A glutamate, set on a strand among nonpolar side chains, marks this site on bacterial leucyl/phenylalanyl-tRNA--protein transferase. The structures and binding effects described here are predicted by computer, and none has been measured.

Target: MAVFMLGDEPCFPDPALAEPDGLLAVGGDLGIERLVCAYAQGIFPWYGPDTPILWWSPDPRPLIEPAHVHVSRSLRRQLNRGEFQVTFDQEFEAVIGACARSPRPQGEGTWLVWDMIEAYCELHEHGLAHSVEAWKDGRLVGGLYGVALGRAFFGESMFHKESGASKTAFVTLCRVLARWGFDFVDCQQVTPHMTALGAVPTPRREFLSRLRAAIDHPTRKGSWSDAGGELCACSA

Starting binder: MTEEEKEFLEFLEFQLPIMPRVLAAILEDKKDNPDGKPTKNAEKVYKALQKQMKRVARQTKNFLIDGDPNFPSFHDKL

Computed backbone of the complex, before any changes:
């Protein structure tokens, strides 16, 4: 089965038609309507500079149930001593920009293209994409961003400048999502890093069934800036 | 093999198999179009594919011939 060419309408082929590596479709655009349609069907864009827009629906899908995120002993100590302060939606542009510019051993290449950064900032302005910031001494030292639809959160990327900063942001996010009754975090691609945090490879058919149920619930649109305060009030 | 050589081969192994699959999608778009020409969406995809081909060729030469270890790294989502 060949990869599908997208037209002007914000719709996708059945994710089950994706090739074995998850590649489903090429082209289209990064408009809000198409991005929402994609995420609602378990499809996401992932492509590099000077490449066509590529759309994926992998099998299996790595999911974390928020209440079951794994916290190592060393991470728990960092959390308990309050090494990082965590906020939500304070610096979305800084977080996605830092994810795009994260240094790598081979150089400063980035999978995040400027069109994707712009599109996700627009999703954030519409209250559908959110950032989690990890601070130390007033400096942004880690974070992550993702998309939320209904009771599903789609993790896009994260960065850190200090050990444990992104994991602290991620665990704090999971605690908030568990309180809010989110069904899962979709990590999109199976990696050892996310497996260590408790991600479970889930057959795509099961993931799509769970996604359909999750998005039948209202989306928490708008700013999540109050989410961290809710945790602090409960812990006090 | 060095870690840099392994990572470069992984970069190519991700990039190269995508190119003919995108070309096949453009060819199918052409068949479905009443005038037998690619749609504007398919032309836009082809232009991006051309840029990708040129970049991969340049990066391969830089790595293998010129000894330059710089190439884009793809990172998993999270």
């Amino acid at each position: 089965m060949a990869v599908f060419m997208l037209g002007d309408e914000p719709c996708f082929p059945d994710p089950a038609l994706a090739e074995p590596d998850g590649l489903l479709a090429v082209g289209g655009d990064l408009g809000i309507e198409r991005l929402v349609c994609a995420y609602a069907q378990g499809i996401f864009p992932w492509y590099g500079p000077d490449t066509p827009i590529l759309w994926w629906s992998p099998d299996p899908r790595p999911l974390i149930e928020p209440a079951h995120v794994h916290v190592s002993r060393s991470l728990r100590r960092q959390l308990n001593r309050g090494e990082f302060q965590v906020t939500f939606d304070q610096e979305f542009e800084a977080v996605i920009g830092a994810c795009a510019r994260s240094p790598r051993p081979q150089g400063e290449g980035t999978w995040l293209v400027w069109d994707m950064i712009e599109a996700y900032c627009e999703l954030h302005e519409h209250g559908l994409a959110h950032s989690v910031e990890a601070w130390k001494d007033g400096r942004l030292v880690g974070g992550l961003y993702g998309v939320a639809l209904g009771r599903a959160f789609f993790g896009e990327s994260m960065f850190h400048k200090e050990s444990g900063a992104s994991k602290t942001a991620f665990v704090t996010l999971c605690r908030v999502l568990a309180r809010w009754g989110f069904d899962f975090v979709d990590c999109q691609q199976v990696t050892p890093h996310m497996t260590a945090l408790g991600a479970v490879p889930t057959p795509r058919r099961e993931f799509l069934s769970r996604l359909r149920a999750a998005i039948d619930h209202p989306t928490r649109k708008g700013s999540w800036s109050d989410a961290g305060g809710e945790l602090c009030a409960c812990s006090a | 093999m060095t870690e840099e050589e392994k990572e470069f081969l992984e970069f190519l192994e991700f990039q190269l198999p995508i190119m003919p699959r995108v070309l096949a999608a453009i060819l199918e778009d052409k068949k479905d179009n009443p005038d037998g020409k690619p749609t504007k969406n398919a032309e836009k995809v082809y232009k991006a594919l051309q840029k990708q081909m040129k970049r991969v060729a340049r990066q391969t030469k830089n790595f293998l011939i010129d000894g330059d270890p710089n190439f884009p790294s793809f990172h998993d989502k999270l």

The binder is a 78-residue miniprotein with two helices and a tail. The helices lie over the target's M5, V26 and P52. In the tail, K77 pairs with that glutamate, the target's E156, and L78 rests near the target's M158 and M194. Each variant is compared with the incumbent, the best design so far. Mutations always refer to the binder.

## Variant 1: the first helix

F14S+R21K+A25Y changes a phenylalanine lying against the target's W46 and W56, an arginine paired with its E19 and D21, and an alanine touching its M5.

The variant comes out far behind in the prediction, with no reliable placement on the target. Tyrosine may be too large for the alanine's space, but its effect cannot be separated from the others.

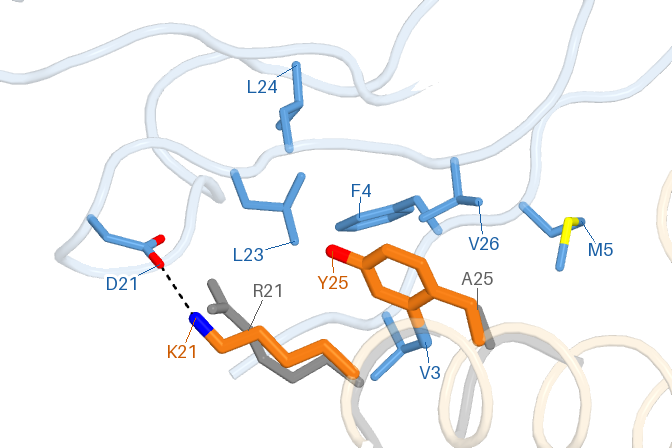
A25Y and R21K near the target's M5, D21 and L23, with old side chains in gray, new ones in orange and target residues in blue. The close-ups each come from a single predicted structure, whose polar contacts are dashed; the discussion ignores those that don't recur across predictions.

## Variant 2: second helix and tail

In R55M+H75P+L78M, the original R55 bonds to the target's D50 and P49 backbone, H75 touches its R104, and L78 sits among its residues 155–158, C187 and M194.

The prediction puts this variant ahead, and all three mutations are carried forward. M55 rests on the target's D50 without a salt bridge, and P75 makes a backbone hydrogen bond to its W46. M78 reaches the target's F170 and forms backbone bonds with its E156 and T191. Flexible methionine may fit the pocket better while proline steadies the tail, though neither is tested alone.

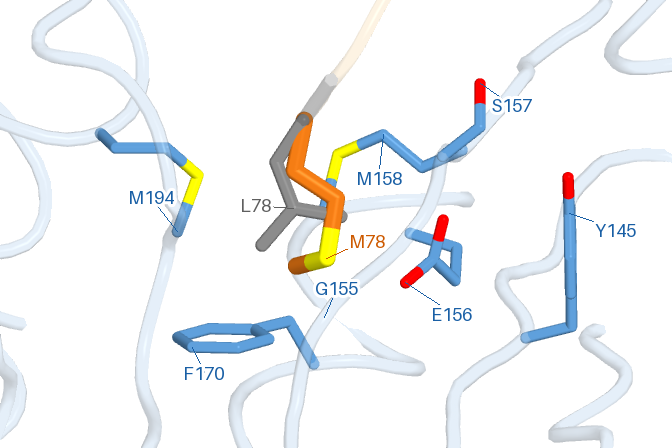
L78M among the target's E156, M158, F170 and M194.

## Variant 3: positions 45, 48 and 73

V45F+A48M+S73L replaces a valine contacting the target's M5, V26 and P52, an alanine against its P52, and a serine hydrogen-bonded to its R104.

This combination falls well behind in the prediction. F45 trades the target's P52 for G27, M48 stays on P52, and L73 only grazes R104. The backbone bond between the binder's Q52 and the target's D50 disappears, suggesting that the added bulk displaces the second helix.

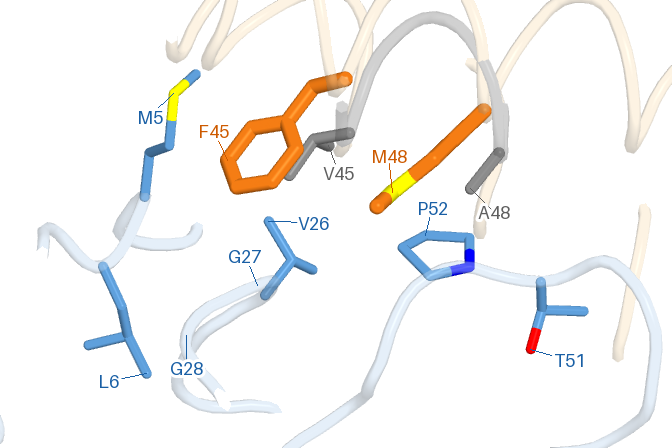
V45F and A48M beside the target's M5, V26, G27 and P52.

## Variant 4: two alanines and the terminus

A25F+A48N+M78F alters the alanines on the target's M5 and P52, along with the methionine in the pocket by its M158.

Again the predicted result is far behind the incumbent. Yet the new residues touch more of the target: F25 spreads to V3, F4, A25 and V26, N48 adds T51, and F78 adds L144 and C187. Meanwhile, the binder's I26 and M55 lose their contacts. Larger residues at the alanine positions may prop the helices away from the surface.

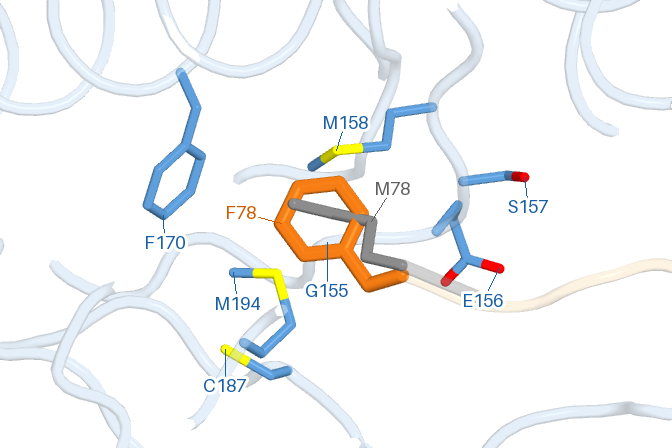
M78F surrounded by the target's M158, F170, C187 and M194.

## Variant 5: three charged residues

Before E7R+R21K+D76Q, E7 touches the target's Q106, R21 pairs with its E19 and D21, and D76 pairs with its R104.

The variant comes out level in the prediction. R7 has no lasting contact, and Q76 gives up the salt bridge while keeping a backbone bond to the target's S157. K21 retains both acidic partners, so either positive side chain appears to serve, and R21K is an unlikely sole cause of the loss in variant 1.

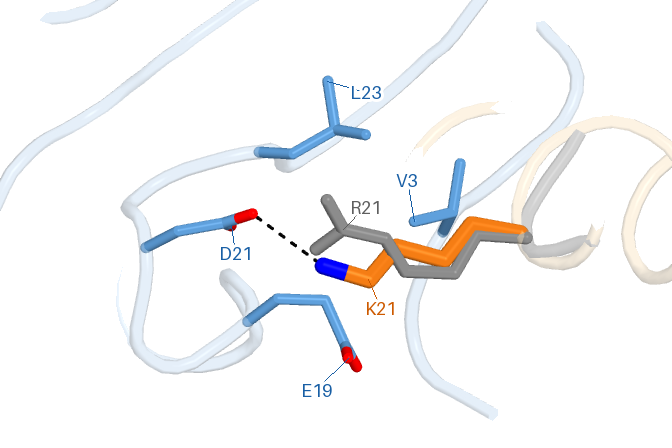
R21K facing the target's E19 and D21.

## Variant 6: positions 14, 45 and 76

F14A+V45N+D76N removes the ring on the target's W46 and W56, the valine over its M5, V26 and P52, and the charge opposite its R104.

Predicted binding is about unchanged. A14 leaves the tryptophans, N45 keeps only the target's M5, and N76 retains the backbone bond. The lost contacts seem dispensable, although compensation is possible, since the binder's A42 and Q52 gain some packing.

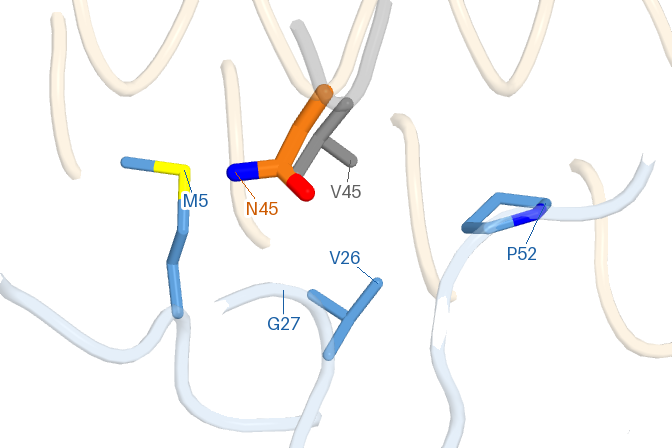
V45N near the target's M5, V26 and P52.

## Variant 7: positions 26, 42 and 78

I26M+A42K+M78V changes an isoleucine resting on the target's M5, an alanine just brushing it, and the terminal methionine.

In the prediction, it lands far behind. M26 and K42 both contact the target's M5, while the shorter V78 loses its F170 and the backbone bond to its T191. Crowding around the target's M5 and an underfilled terminal pocket are both plausible causes.

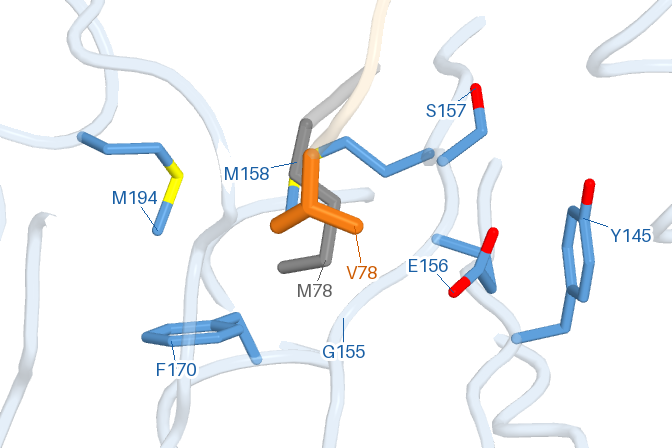
M78V in the pocket lined by the target's M158, F170 and M194.

## Variant 8: ring and charge pairs

F14I+D76E+K77A revisits the residues facing the target's tryptophans and R104. It also replaces a lysine that lies along the target's F44 and W46, pairs with its E156 and hydrogen-bonds to its Q188.

The variant ends up neither ahead nor behind in the prediction. I14 makes no persistent contact, E76 loses the salt bridge, and A77 touches only the target's Q189. The contacts do not explain why losing so much costs so little.

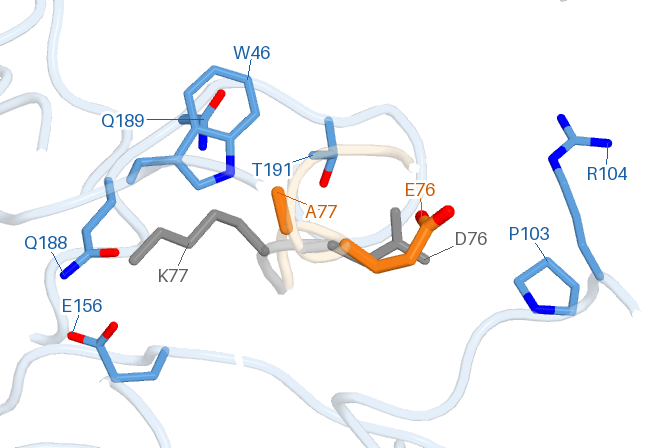
K77A and D76E near the target's R104, E156 and Q188.

## Variant 9: across both helices

A25I+A48Y+Q52L replaces the alanines on the target's M5 and P52, plus a glutamine that touches its T51 and bonds to its D50 through the backbone.

The variant trails by a wide margin in the prediction and finds no dependable pose. Every enlargement of A25 or A48 has accompanied a large loss, which suggests that both sit too close to the target for more bulk.

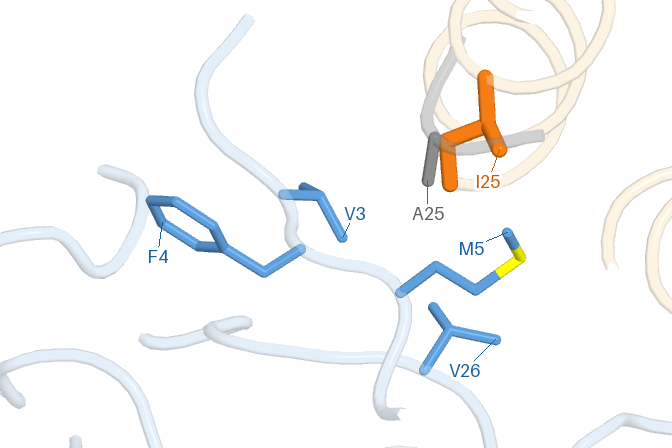
A25I beside the target's V3, F4, M5 and V26.

## Variant 10: positions 11, 41 and 76

In F11W+N41P+D76P, the old F11 has no regular target contact, N41 hydrogen-bonds to the target's D8, and D76 holds its R104 and S157 backbone.

This variant comes out ahead in the prediction and becomes the incumbent, with all three mutations retained. W11 stays off the target, P41 rests on its G7, and P76 keeps the bond to its S157. The binder's A42 also settles against the target's M5. Prolines may preorganize the tail and the start of the second helix, repaying the lost polar contacts, but no single mutation can take the credit.

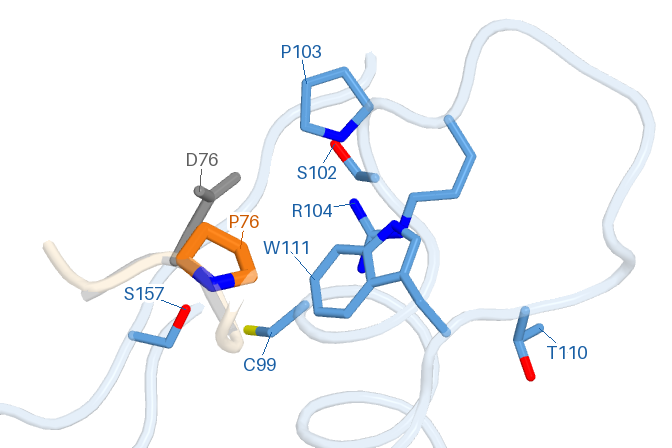
D76P near the target's R104, W111 and S157.

## Variant 11: positions 26, 58 and 77

I26K+R58H+K77T alters the isoleucine on the target's M5 and the basic residues paired with its D50 and E156.

The prediction leaves it far behind, without a trustworthy pose. Because K77A was tolerated in variant 8, losing the lysine alone seems an insufficient explanation. A charge against the target's nonpolar M5 is a likely problem, though R58H may contribute.

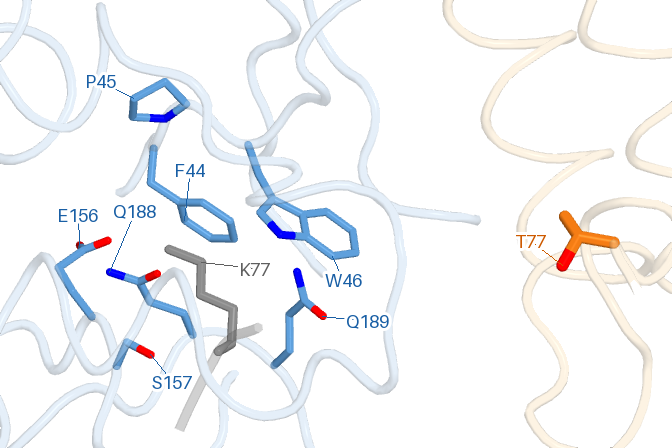
K77T near the target's W46, E156 and Q188, with the variant laid onto the earlier design's pose.

## Variant 12: surface charges

E3K+K51R+D66K changes two acidic residues with no sustained target contact and a lysine that skims the target's D50.

The variant is roughly even with the incumbent in the prediction. K3 and K66 remain clear of the target, and R51 still only skims its D50. These charges probably face too much solvent to matter.

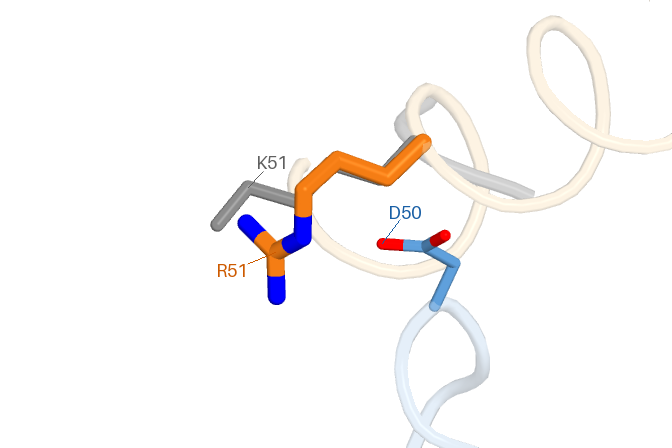
K51R beside the target's D50.

## Variant 13: three nonpolar contacts

F14Y+V22M+A42L enlarges the residues touching, respectively, the target's W46 and W56, its V26 and P52, and its M5.

A large predicted setback follows, and no binding pose is convincing. Position 14 has tolerated smaller residues, but that says little about tyrosine. Any of these mutations could overfill the interface, and A42L echoes the enlargement in variant 7.

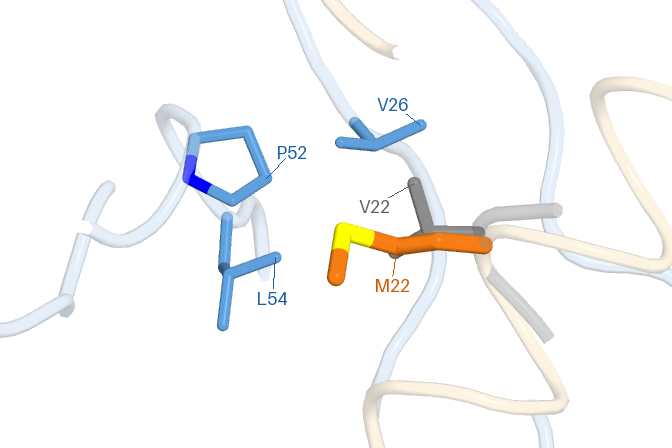
V22M among the target's V26, P52 and L54.

## Variant 14: positions 28, 73 and 78

With E28Q+S73K+M78F, the outgoing glutamate has no stable contact, the serine grazes the target's P49 and W111, and the methionine occupies the terminal pocket.

This variant keeps pace in the prediction. Q28 stays away from the target, and K73 brings positive charge near its R104. F78 reaches the target's L144 and F170. The pocket apparently accepts a ring, which points toward the alanine mutations in variant 4. Repulsion at K73 could also be masking a gain.

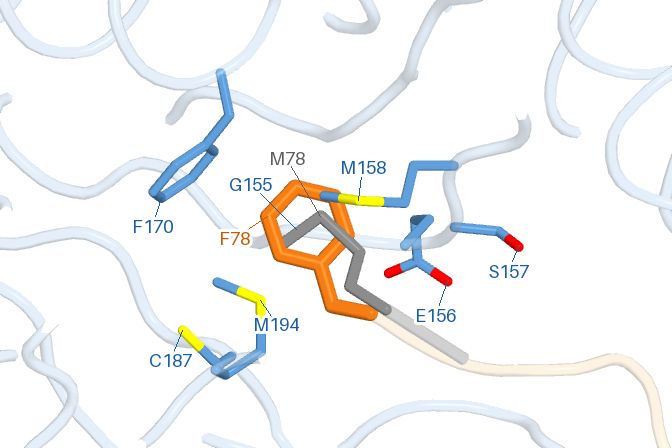
M78F against the target's M158, F170, C187 and M194.

## Variant 15: the second helix

A42P+L49Y+K51D changes the alanine on the target's M5 and two residues in slight contact with its P52 and D50.

It comes out far behind in the prediction. P42 scarcely reaches the target's M5, Y49 has no lasting contact, and D51 puts a negative charge near its D50. The binder's V45 also loses the target's P52. A second consecutive proline may distort the helix, possibly aggravated by charge repulsion.

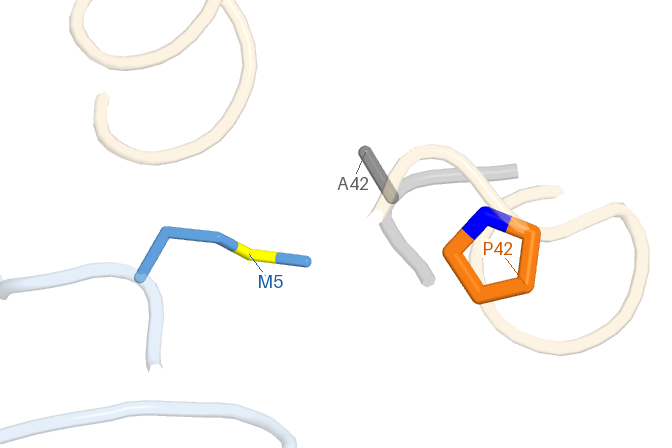
A42P beside the target's M5, with the old binder laid onto the new pose.

## The resulting design

Variant 10 is the best overall, combining F11W+N41P+R55M+H75P+D76P+L78M. It comes out far ahead of the start in the prediction, with a confidently modelled interface.

Final binder: MTEEEKEFLEWLEFQLPIMPRVLAAILEDKKDNPDGKPTKPAEKVYKALQKQMKMVARQTKNFLIDGDPNFPSFPPKM

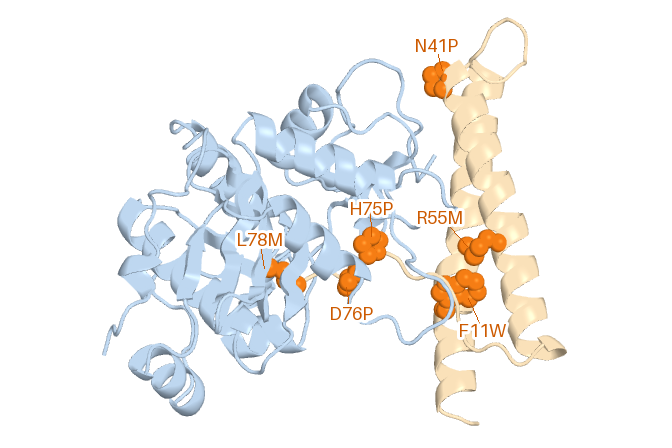
The final complex, with the target in pale blue, the binder in pale orange and side chains that differ from the start as orange spheres.

The predictions favor a close, nonpolar fit over the target's M5, V26 and P52, with alanines at binder positions 25, 42 and 48, isoleucine at 26 and probably valine at 22. Every large loss includes a mutation at 25, 26, 42 or 48, although always alongside other changes.

They also favor prolines at binder positions 41, 75 and 76, and a sizeable hydrophobic residue at 78, where methionine or phenylalanine fills the pocket by the target's M158 and M194. Arginine or lysine at 21 suits the target's E19 and D21. The binder's F14 and K77 make attractive contacts but appear replaceable in some combinations, and the salt bridge from position 76 seems unnecessary.

On these predictions, the changes to avoid are extra bulk where the helices meet the target, charges against its M5, proline at binder position 42 and, more tentatively, a short side chain at 78.